Researcher: The target is a STAS/SEC14 domain-containing protein from Comamonadaceae.

Target sequence: MFSVGISRASHLLLICTGAPRFNDFMALVDLAAALSRREGWTRILVDCVSVPATFDPDELVSIGQYAGATLGGTRVAIVVPDEKRYDATRSAANSAGGRLRYFTNHLDAAHWLM

Starting nanobody, numbered sequentially along the chain: EVQLQASGGGLVQPGGSLRLSCAASGISFSFRMSSWYRQAPGKQREVVATIIRDGHTNYQDSVEGRFTISRDMAKNTVYLQMNSLKPEDTAVYFCNALDVDGSGKMYWGQGTQVTVSS

This is the structural model for those sequences.
């Protein structure tokens, strides 16, 4: 089961729990993009600290490319337990025109979004 | 299985137009992401235009207003209409598709050369 909570403050906060399949994470990207376009969010924090790392390397590259192309110049800070697992994702996202950065704690992520 | 066939490149004068086509077999463009990339000599491949699965489009700043990405579901084809072409648009253009609802795999077409020159 994969679940996403939404909170609106100075930035859009998406809190993720559970184990996503590939399509669940693609839907998360679509949700973030729809909220960004509809509500004007330019800064998004995605908290995935409780999300297990389940994607293989090819999936991680595809996630990155889709997120980067879809979210464009919107700043997206993602909090994960281990950011080194997402180097390829970050690189693919930024090459596709995105502005994504990974963090291991919420405070650093929020600070980068300021 | 999955094949993307890019075509429509050629030699054109500045200010001219070309339409690139990317026909797919083995995968449907319906509700999928597809992008056009280009690579000029000595430069890295860069994204030019993207259509995401809900139909929203994004463009590189240098081509916005001049290029239009679209898809034709009946022909299972993605297009890049390129108007007001400039010499700096000269590159090999590649299409891709991401199977966002299936395997998560990225598929690439062969490149097609676009040359804008007097």
């Amino acid at each position: 089961m994969f679940s996403v909570g939404i909170s609106r403050a100075s930035h859009l906060l998406l809190i993720c729990t559970g184990a996503p399949r590939f399509n669940d994470f693609m839907a998360l990207v679509d949700l973030a993009a729809a909220l960004s376009r509809r509500e004007g969010w330019t800064r998004i924090l995605v908290d995935c600290v409780s999300v297990p790392a389940t994607f293989d390397p090819d999936e991680l590259v595809s996630i990155g490319q889709y997120a980067g192309a879809t979210l464009g110049g919107t700043r997206v800070a993602i909090v994960v337990p281990d950011e080194k697992r997402y180097d390829a994702t970050r690189s693919a996202a930024n090459s596709a025109g995105g502005r994504l950065r990974y963090f291991t704690n919420h405070l650093d992520a929020a600070h980068w979004l300021m | 299985e999955v094949q993307l066939q890019a075509s429509g490149g050629g030699l054109v004068q500045p200010g001219g137009s070309l339409r690139l086509s990317c026909a797919a077999s083995g995968i449907s463009f319906s509700f999928r992401m597809s992008s056009w990339y280009r690579q000029a000599p000595g430069k890295q491949r860069e994204v030019v235009a993207t259509i995401i699965r809900d139909g929203h489009t994004n463009y590189q700043d240098s081509v916005e207003g001049r290029f239009t990405i679209s898809r034709d579901m009946a022909k299972n084809t993605v297009y890049l209409q390129m108007n007001s072409l400039k010499p700096e648009d000269t590159a090999v253009y590649f299409c891709n598709a991401l199977d966002v609802d299936g395997s998560g795999k990225m598929y690439w077409g062969q490149g097609t050369q676009v040359t804008v020159s007097s």

Modeller: Every structure here, and every gain, loss or lack of change, is computed rather than measured.

Researcher: Would G102L, in the binder's CDR3, be a predicted gain or loss for binding?

Modeller: Neither one. The glycine has no steady contact with the target, and leucine only grazes target N23, apparently burying too little of its hydrophobic surface to matter. Binder M33 picks up contact with target Q65, but the starting design remains the running best.

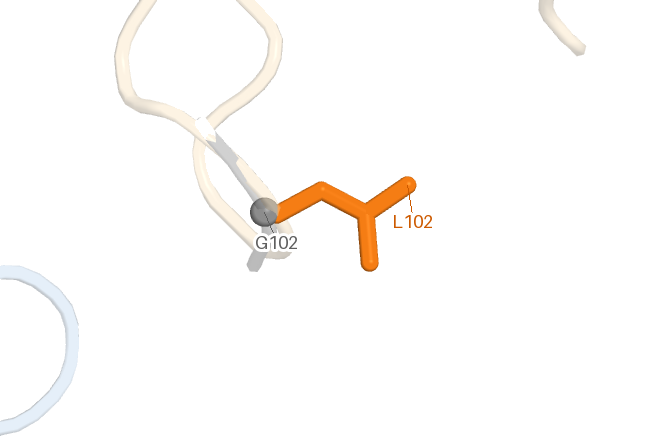
G102L, with no target residue near enough to draw; close-ups show old side chains in gray, new ones in orange and target residues in blue. Dashes in these pictures mark polar contacts in a single prediction; the text goes by what most predictions agree on, which may be fewer bonds.

Researcher: Summarise the predicted binding consequence of R53D, in CDR2.

Modeller: Essentially unaltered binding. The arginine forms a salt bridge with target D30, whereas aspartate, shorter and negative, makes no steady contact. Binder M33 again reaches target Q65. The bridge appears dispensable here, perhaps because pairing charges barely repays the cost of taking them out of water. The running best keeps R53.

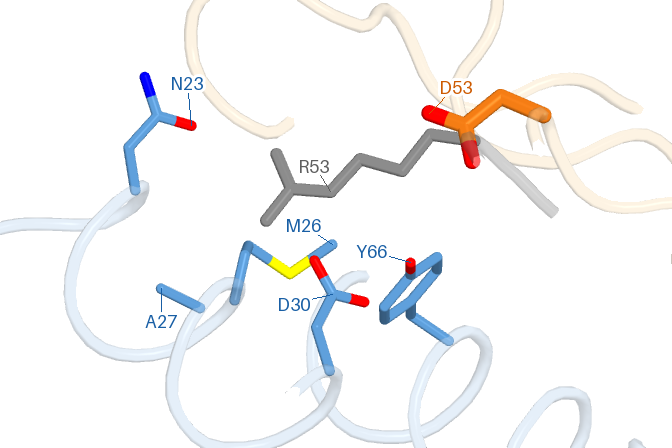
R53D with target N23, M26, A27, D30 and Y66.

Researcher: Is the binder expected to bind better or worse after N58L in CDR2 plus V100I in CDR3?

Modeller: Worse, apparently. Binder N58 hydrogen-bonds to the backbone of target A69, and binder V100 rests against target M26 and Y66. The variant cannot be placed reliably on the target. Leucine's side chain cannot make that hydrogen bond, and isoleucine might crowd a snug site, but either mutation could be responsible. Both are dropped.

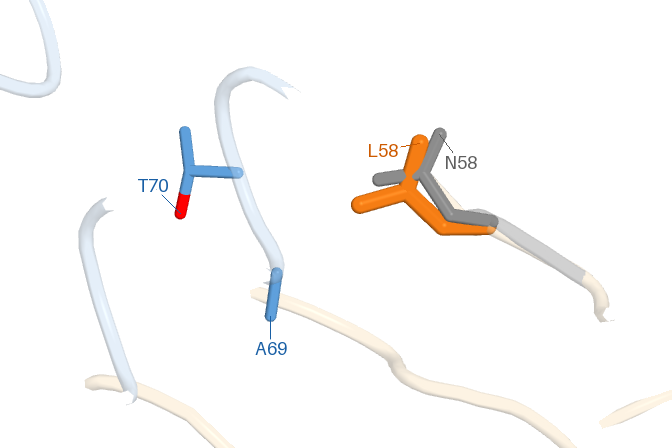
N58L laid onto the earlier design's pose, with target A69 and T70.

Researcher: Should I expect M33T in CDR1 with D101G in CDR3 to leave binding intact, or change it?

Modeller: Change it, for the worse. Binder M33 lies against target Y66, while binder D101 only brushes target N23. No dependable binding position emerges for the variant. Threonine may be too short to cover the tyrosine ring, or glycine may loosen the loop. Neither mutation is kept.

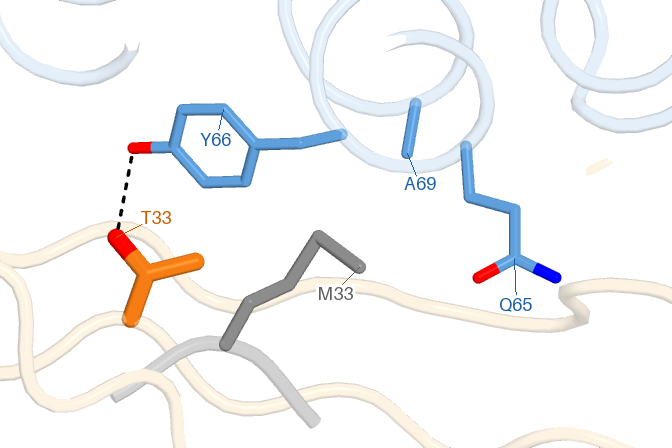
M33T with target Q65, Y66 and A69.

Researcher: Would G102D be a computed gain or loss?

Modeller: A large gain. Where glycine offered no steady contact, aspartate sits against target N23 and hydrogen-bonds to its backbone. Elsewhere, binder R32 gains a hydrogen bond to N23, binder L98 meets target F22 and binder M33 meets target Q65. Since leucine made no difference here, the benefit plausibly comes from a polar group anchoring the loop. This variant becomes the running best.

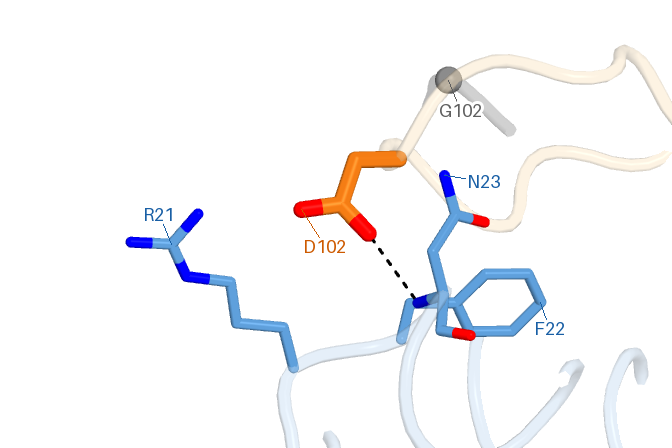
G102D with target R21, F22 and N23.

Researcher: What is the predicted consequence of H56R, in CDR2?

Modeller: Reduced binding. The histidine leans on target R37 and hydrogen-bonds to it. Arginine finds a hydrogen bond to the backbone of target T70, but puts a positive charge beside R37. That trade seems unfavorable in this setting, and the running best stands.

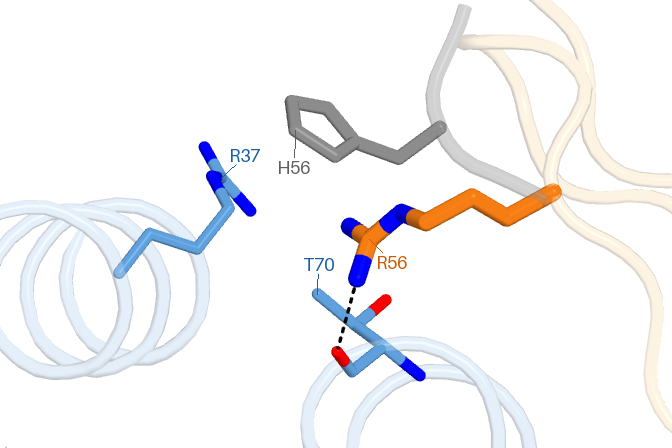
H56R with target R37 and T70.

Researcher: Is binding predicted to be better or worse with F31G in CDR1, H56R and M106N in CDR3 together?

Modeller: Better. Binder position 31 has no steady contact before or after. Binder R56 lies against target R37, like charges still close. At binder position 106, methionine's nonpolar contact with target Q65 becomes a hydrogen bond, a natural pairing of amides.

The wider interface shifts too. Binder M33 reaches target A69, and in the binder's framework Y37 meets target A96 while the backbone of R45 hydrogen-bonds to target S95. Binder R32 loses target N23, M26 and Y66. H56R alone was unfavorable, so its companions probably compensate, though neither is isolated. All three enter the running best.

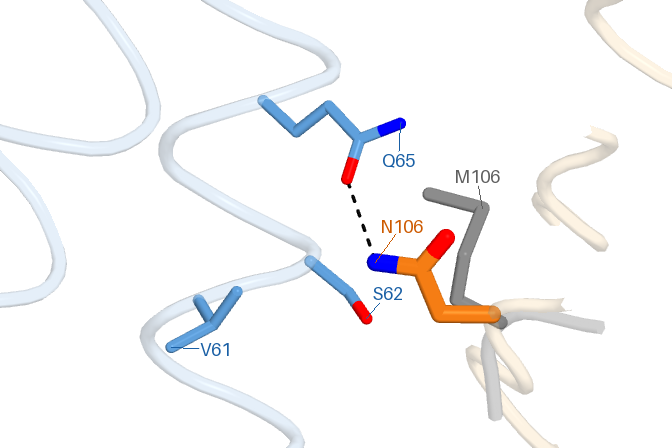
M106N with target V61, S62 and Q65.

Researcher: Should I expect R53E, combined with G104F and N106R in CDR3, to preserve binding or change it?

Modeller: Change it, much for the worse. In the running best, binder R53 pairs with target D30 and both touches and hydrogen-bonds to target Y66. The backbone of binder G104 hydrogen-bonds to target S62, and binder N106 to target Q65. The variant has no trustworthy docked arrangement. Glutamate could repel D30, although aspartate was tolerated earlier, and the bulkier CDR3 residues could obstruct a close approach. The causes cannot be separated, and all three are dropped.

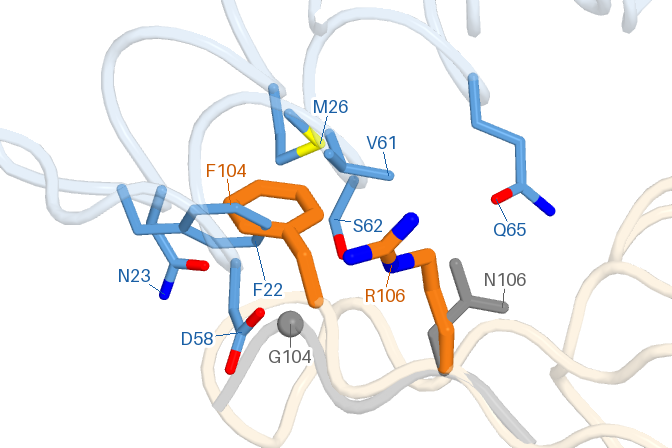
G104F and N106R laid onto the earlier design's pose, with target F22, N23, M26, D58, V61, S62 and Q65.

Researcher: Would I52Q in CDR2 plus D102G be a predicted gain or loss?

Modeller: A gain. Binder I52 rests against target T70, whereas glutamine hydrogen-bonds to it, making use of threonine's polar character. Returning to glycine at binder position 102 gives up the hydrogen bonds to target N23, leaving only a light touch there and on F22. Binder V100 gains contact with target M26. Binder M33 slips off target Q65, binder R53 stops lying against target Y66, and binder N58 loses its bond to target A69.

Glutamine is a tempting explanation, but it is not isolated, and the aspartate may matter less in this changed background. Both mutations join the running best.

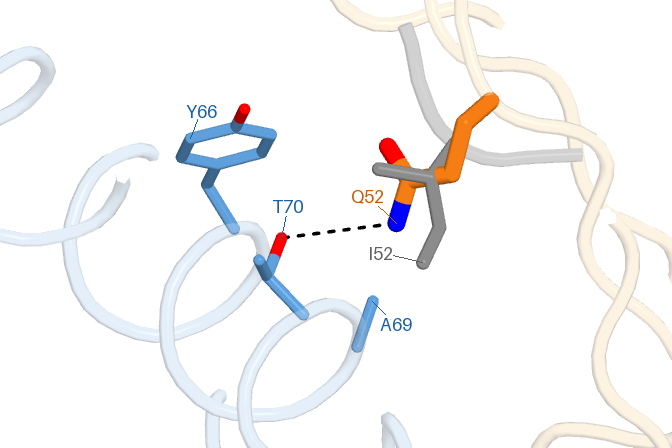
I52Q with target Y66, A69 and T70.

Researcher: Summarise the modelled effect of T50Y, in CDR2.

Modeller: Greatly reduced binding. Threonine only skims target A69, while tyrosine presses against it and hydrogen-bonds to its backbone. The added contacts don't explain the loss, though the ring may be too bulky for this spot. T50 stays.

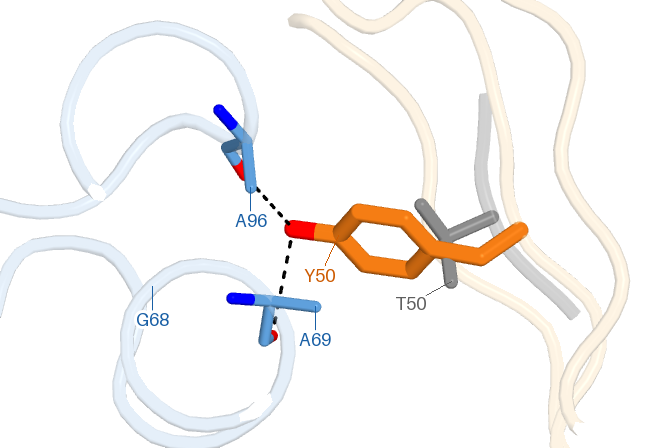
T50Y with target G68, A69 and A96.

Researcher: Is the binder predicted to do better or worse with R56E plus L98V and S103T in CDR3?

Modeller: Worse. Binder E56 replaces the like-charge pairing with a salt bridge to target R37. However, binder L98 spans target S62, Q65 and Y66, and the shorter valine no longer reaches Y66. Binder T103 grazes target F22, as serine does, and also E59.

Binder M33 regains target Q65, binder Y37 hydrogen-bonds to it, and binder N106 bonds to target S62, but binder R53 loses its hydrogen bond to target Y66. Poorer coverage of that tyrosine may outweigh the additions, although no mutation is isolated. None is kept.

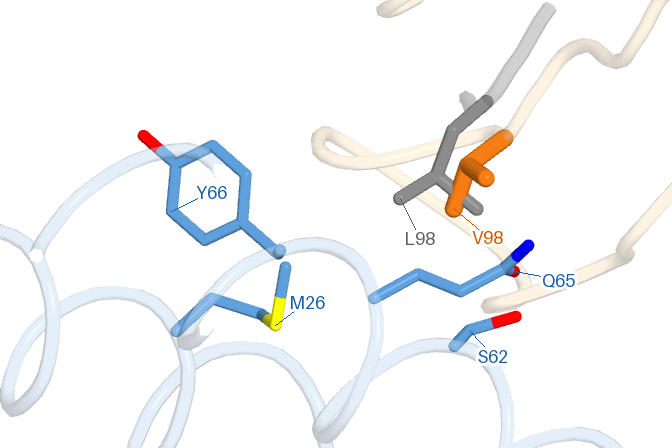
L98V with target M26, S62, Q65 and Y66.

Researcher: Should I expect S103N to leave binding intact, or change it?

Modeller: Leave it intact. Serine and asparagine both make only glancing contact with target F22, whose ring offers a polar side chain little to bond with. The running best is unchanged.

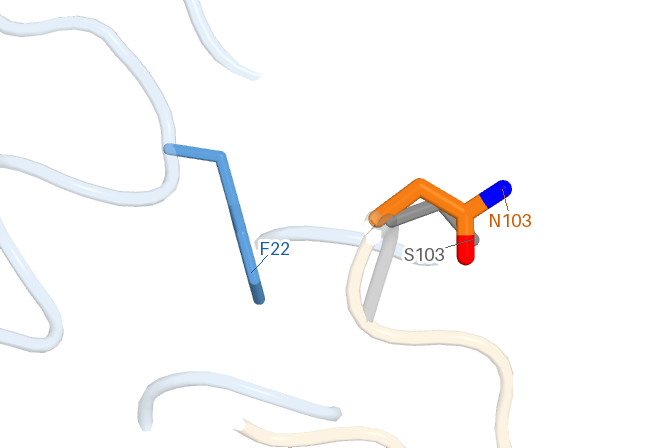
S103N with target F22.

Researcher: Would N58T be a computed gain or loss?

Modeller: Neither one. Binder N58 has already lost its hydrogen bond and merely brushes target A69. Threonine does the same, so little seems to be at stake. N58 stays.

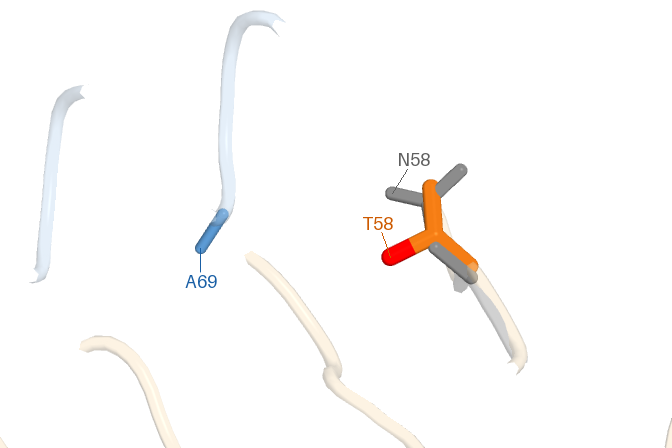
N58T with target A69.

Researcher: What do the predictions say about M33W with N106V?

Modeller: Greatly reduced binding. Binder M33 fits against target Y66 and A69, and binder N106 hydrogen-bonds to target Q65. The variant settles into no convincing complex. Rigid tryptophan may not fit where flexible methionine does, and valine's side chain cannot hydrogen-bond. Either could account for the loss, and both are dropped.

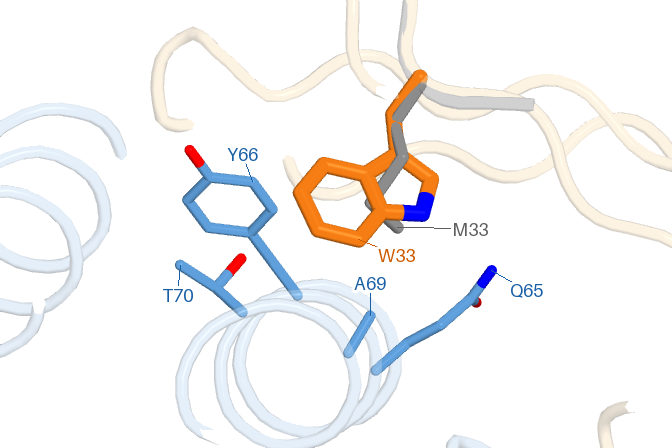
M33W laid onto the earlier design's pose, with target Q65, Y66, A69 and T70.

Researcher: Is binding expected to be better or worse after D101K?

Modeller: Neither, it should be similar. Aspartate just reaches target N23, and lysine lightly touches N23 and F22. Binder R53 loses its hydrogen bond to target Y66 at no evident cost. Tolerating a charge reversal suggests that this side chain faces mostly water. The running best keeps D101.

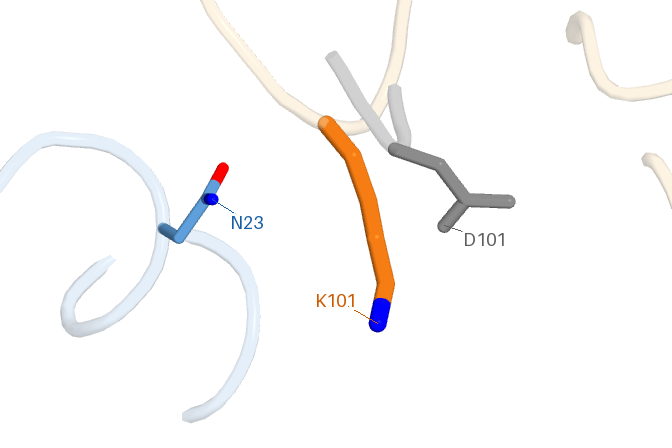
D101K with target N23.

Researcher: Should I expect Q52I with N106R to leave binding as it is, or change it?

Modeller: Change it, much for the worse. Isoleucine at binder position 52 loses the hydrogen bond to target T70 and scarcely meets it. Binder R106 gives up the bond to target Q65 for a salt bridge with target D58, contact with target V61 and S62, and a hydrogen bond to S62. Binder M33 regains target Q65. The new contacts apparently cannot replace the lost amide bonds, though which loss matters more is unresolved. Neither mutation is kept.

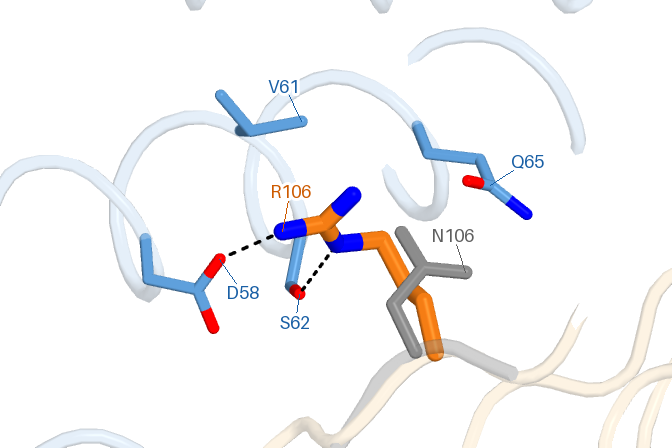
N106R with target D58, V61, S62 and Q65.

Researcher: Would D101S be a predicted gain or loss?

Modeller: Neither one. Serine skims target F22 and N23, much as aspartate skims N23. Negative, positive and neutral side chains fare alike here, consistent with a peripheral position. The running best stands.

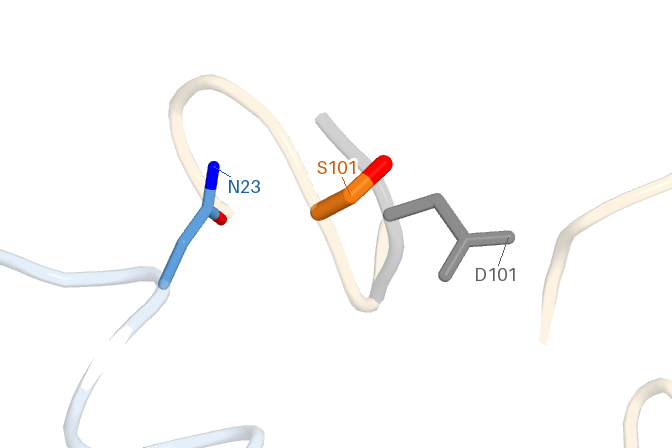
D101S with target N23.

Researcher: Summarise the predicted consequence of T50F.

Modeller: Greatly reduced binding. Phenylalanine turns threonine's faint contact with target A69 into a fuller one, and the backbone of binder D101 gains a hydrogen bond to target N23. Again the contacts don't explain the loss. Since tyrosine fares similarly, the likely problem is the ring's bulk rather than a hydroxyl. T50 stays.

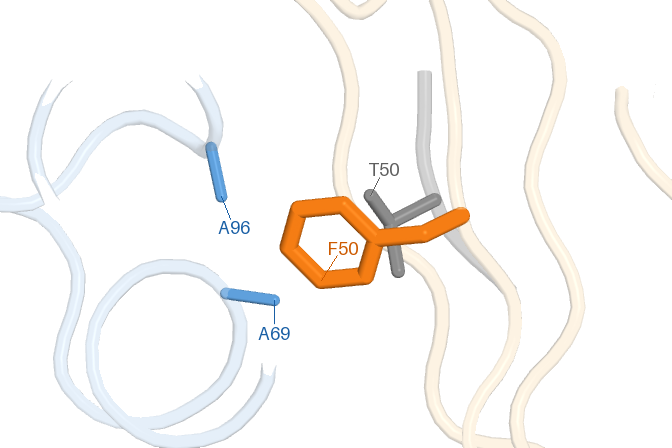
T50F with target A69 and A96.

Researcher: Which design is best overall?

Modeller: The one carrying F31G, I52Q, H56R and M106N, with position 102 back at glycine. It is predicted to bind far better than the start, with a confidently modelled interface.

Its sequence is: EVQLQASGGGLVQPGGSLRLSCAASGISFSGRMSSWYRQAPGKQREVVATIQRDGRTNYQDSVEGRFTISRDMAKNTVYLQMNSLKPEDTAVYFCNALDVDGSGKNYWGQGTQVTVSS

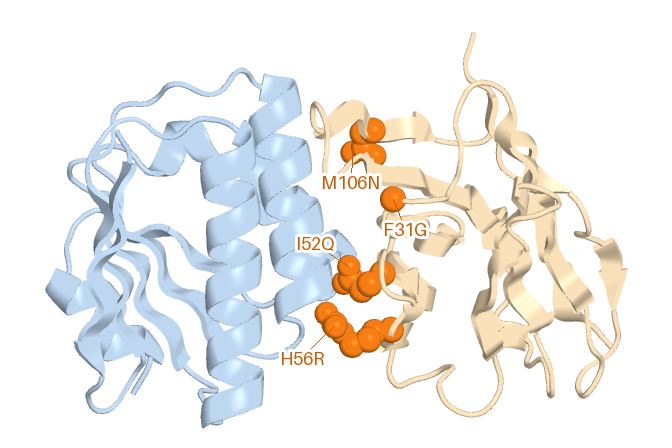
The final complex, with the target pale blue, the binder pale orange and side chains that differ from the start as orange spheres.

Researcher: What does this target want from a binder?

Modeller: The predictions favor medium-sized hydrophobic side chains around target Y66. Binder M33, L98 and V100 surround it, also reaching target A69, Q65 and M26 respectively. Nearby polar groups appear to suit amides: binder Q52 for target T70, and binder N96 and N106 for target Q65. The backbone of binder G104 bonds to target S62, while the binder's framework residues Y37, R45 and V47 hold target S95 and A96. Much of this rests on modelled contacts and combined mutations, so individual contributions are uncertain.

Charge pairing looks less decisive. Binder R53's bridge to target D30 is dispensable in the starting design, and the best design tolerates R56 beside target R37, though that mutation is unfavorable alone. Binder positions 101 and 103 accept the single swaps tried, as does 58 with threonine. Aspartate at 102 helps the starting design greatly, yet the best design does without it.

Above all, the predictions favor keeping binder position 50 small and avoiding aromatic rings there. More tentatively, they disfavor resizing binder M33, L98 or V100, adding bulk at G104, or replacing N106 with arginine or valine, even where a variant gains new contacts.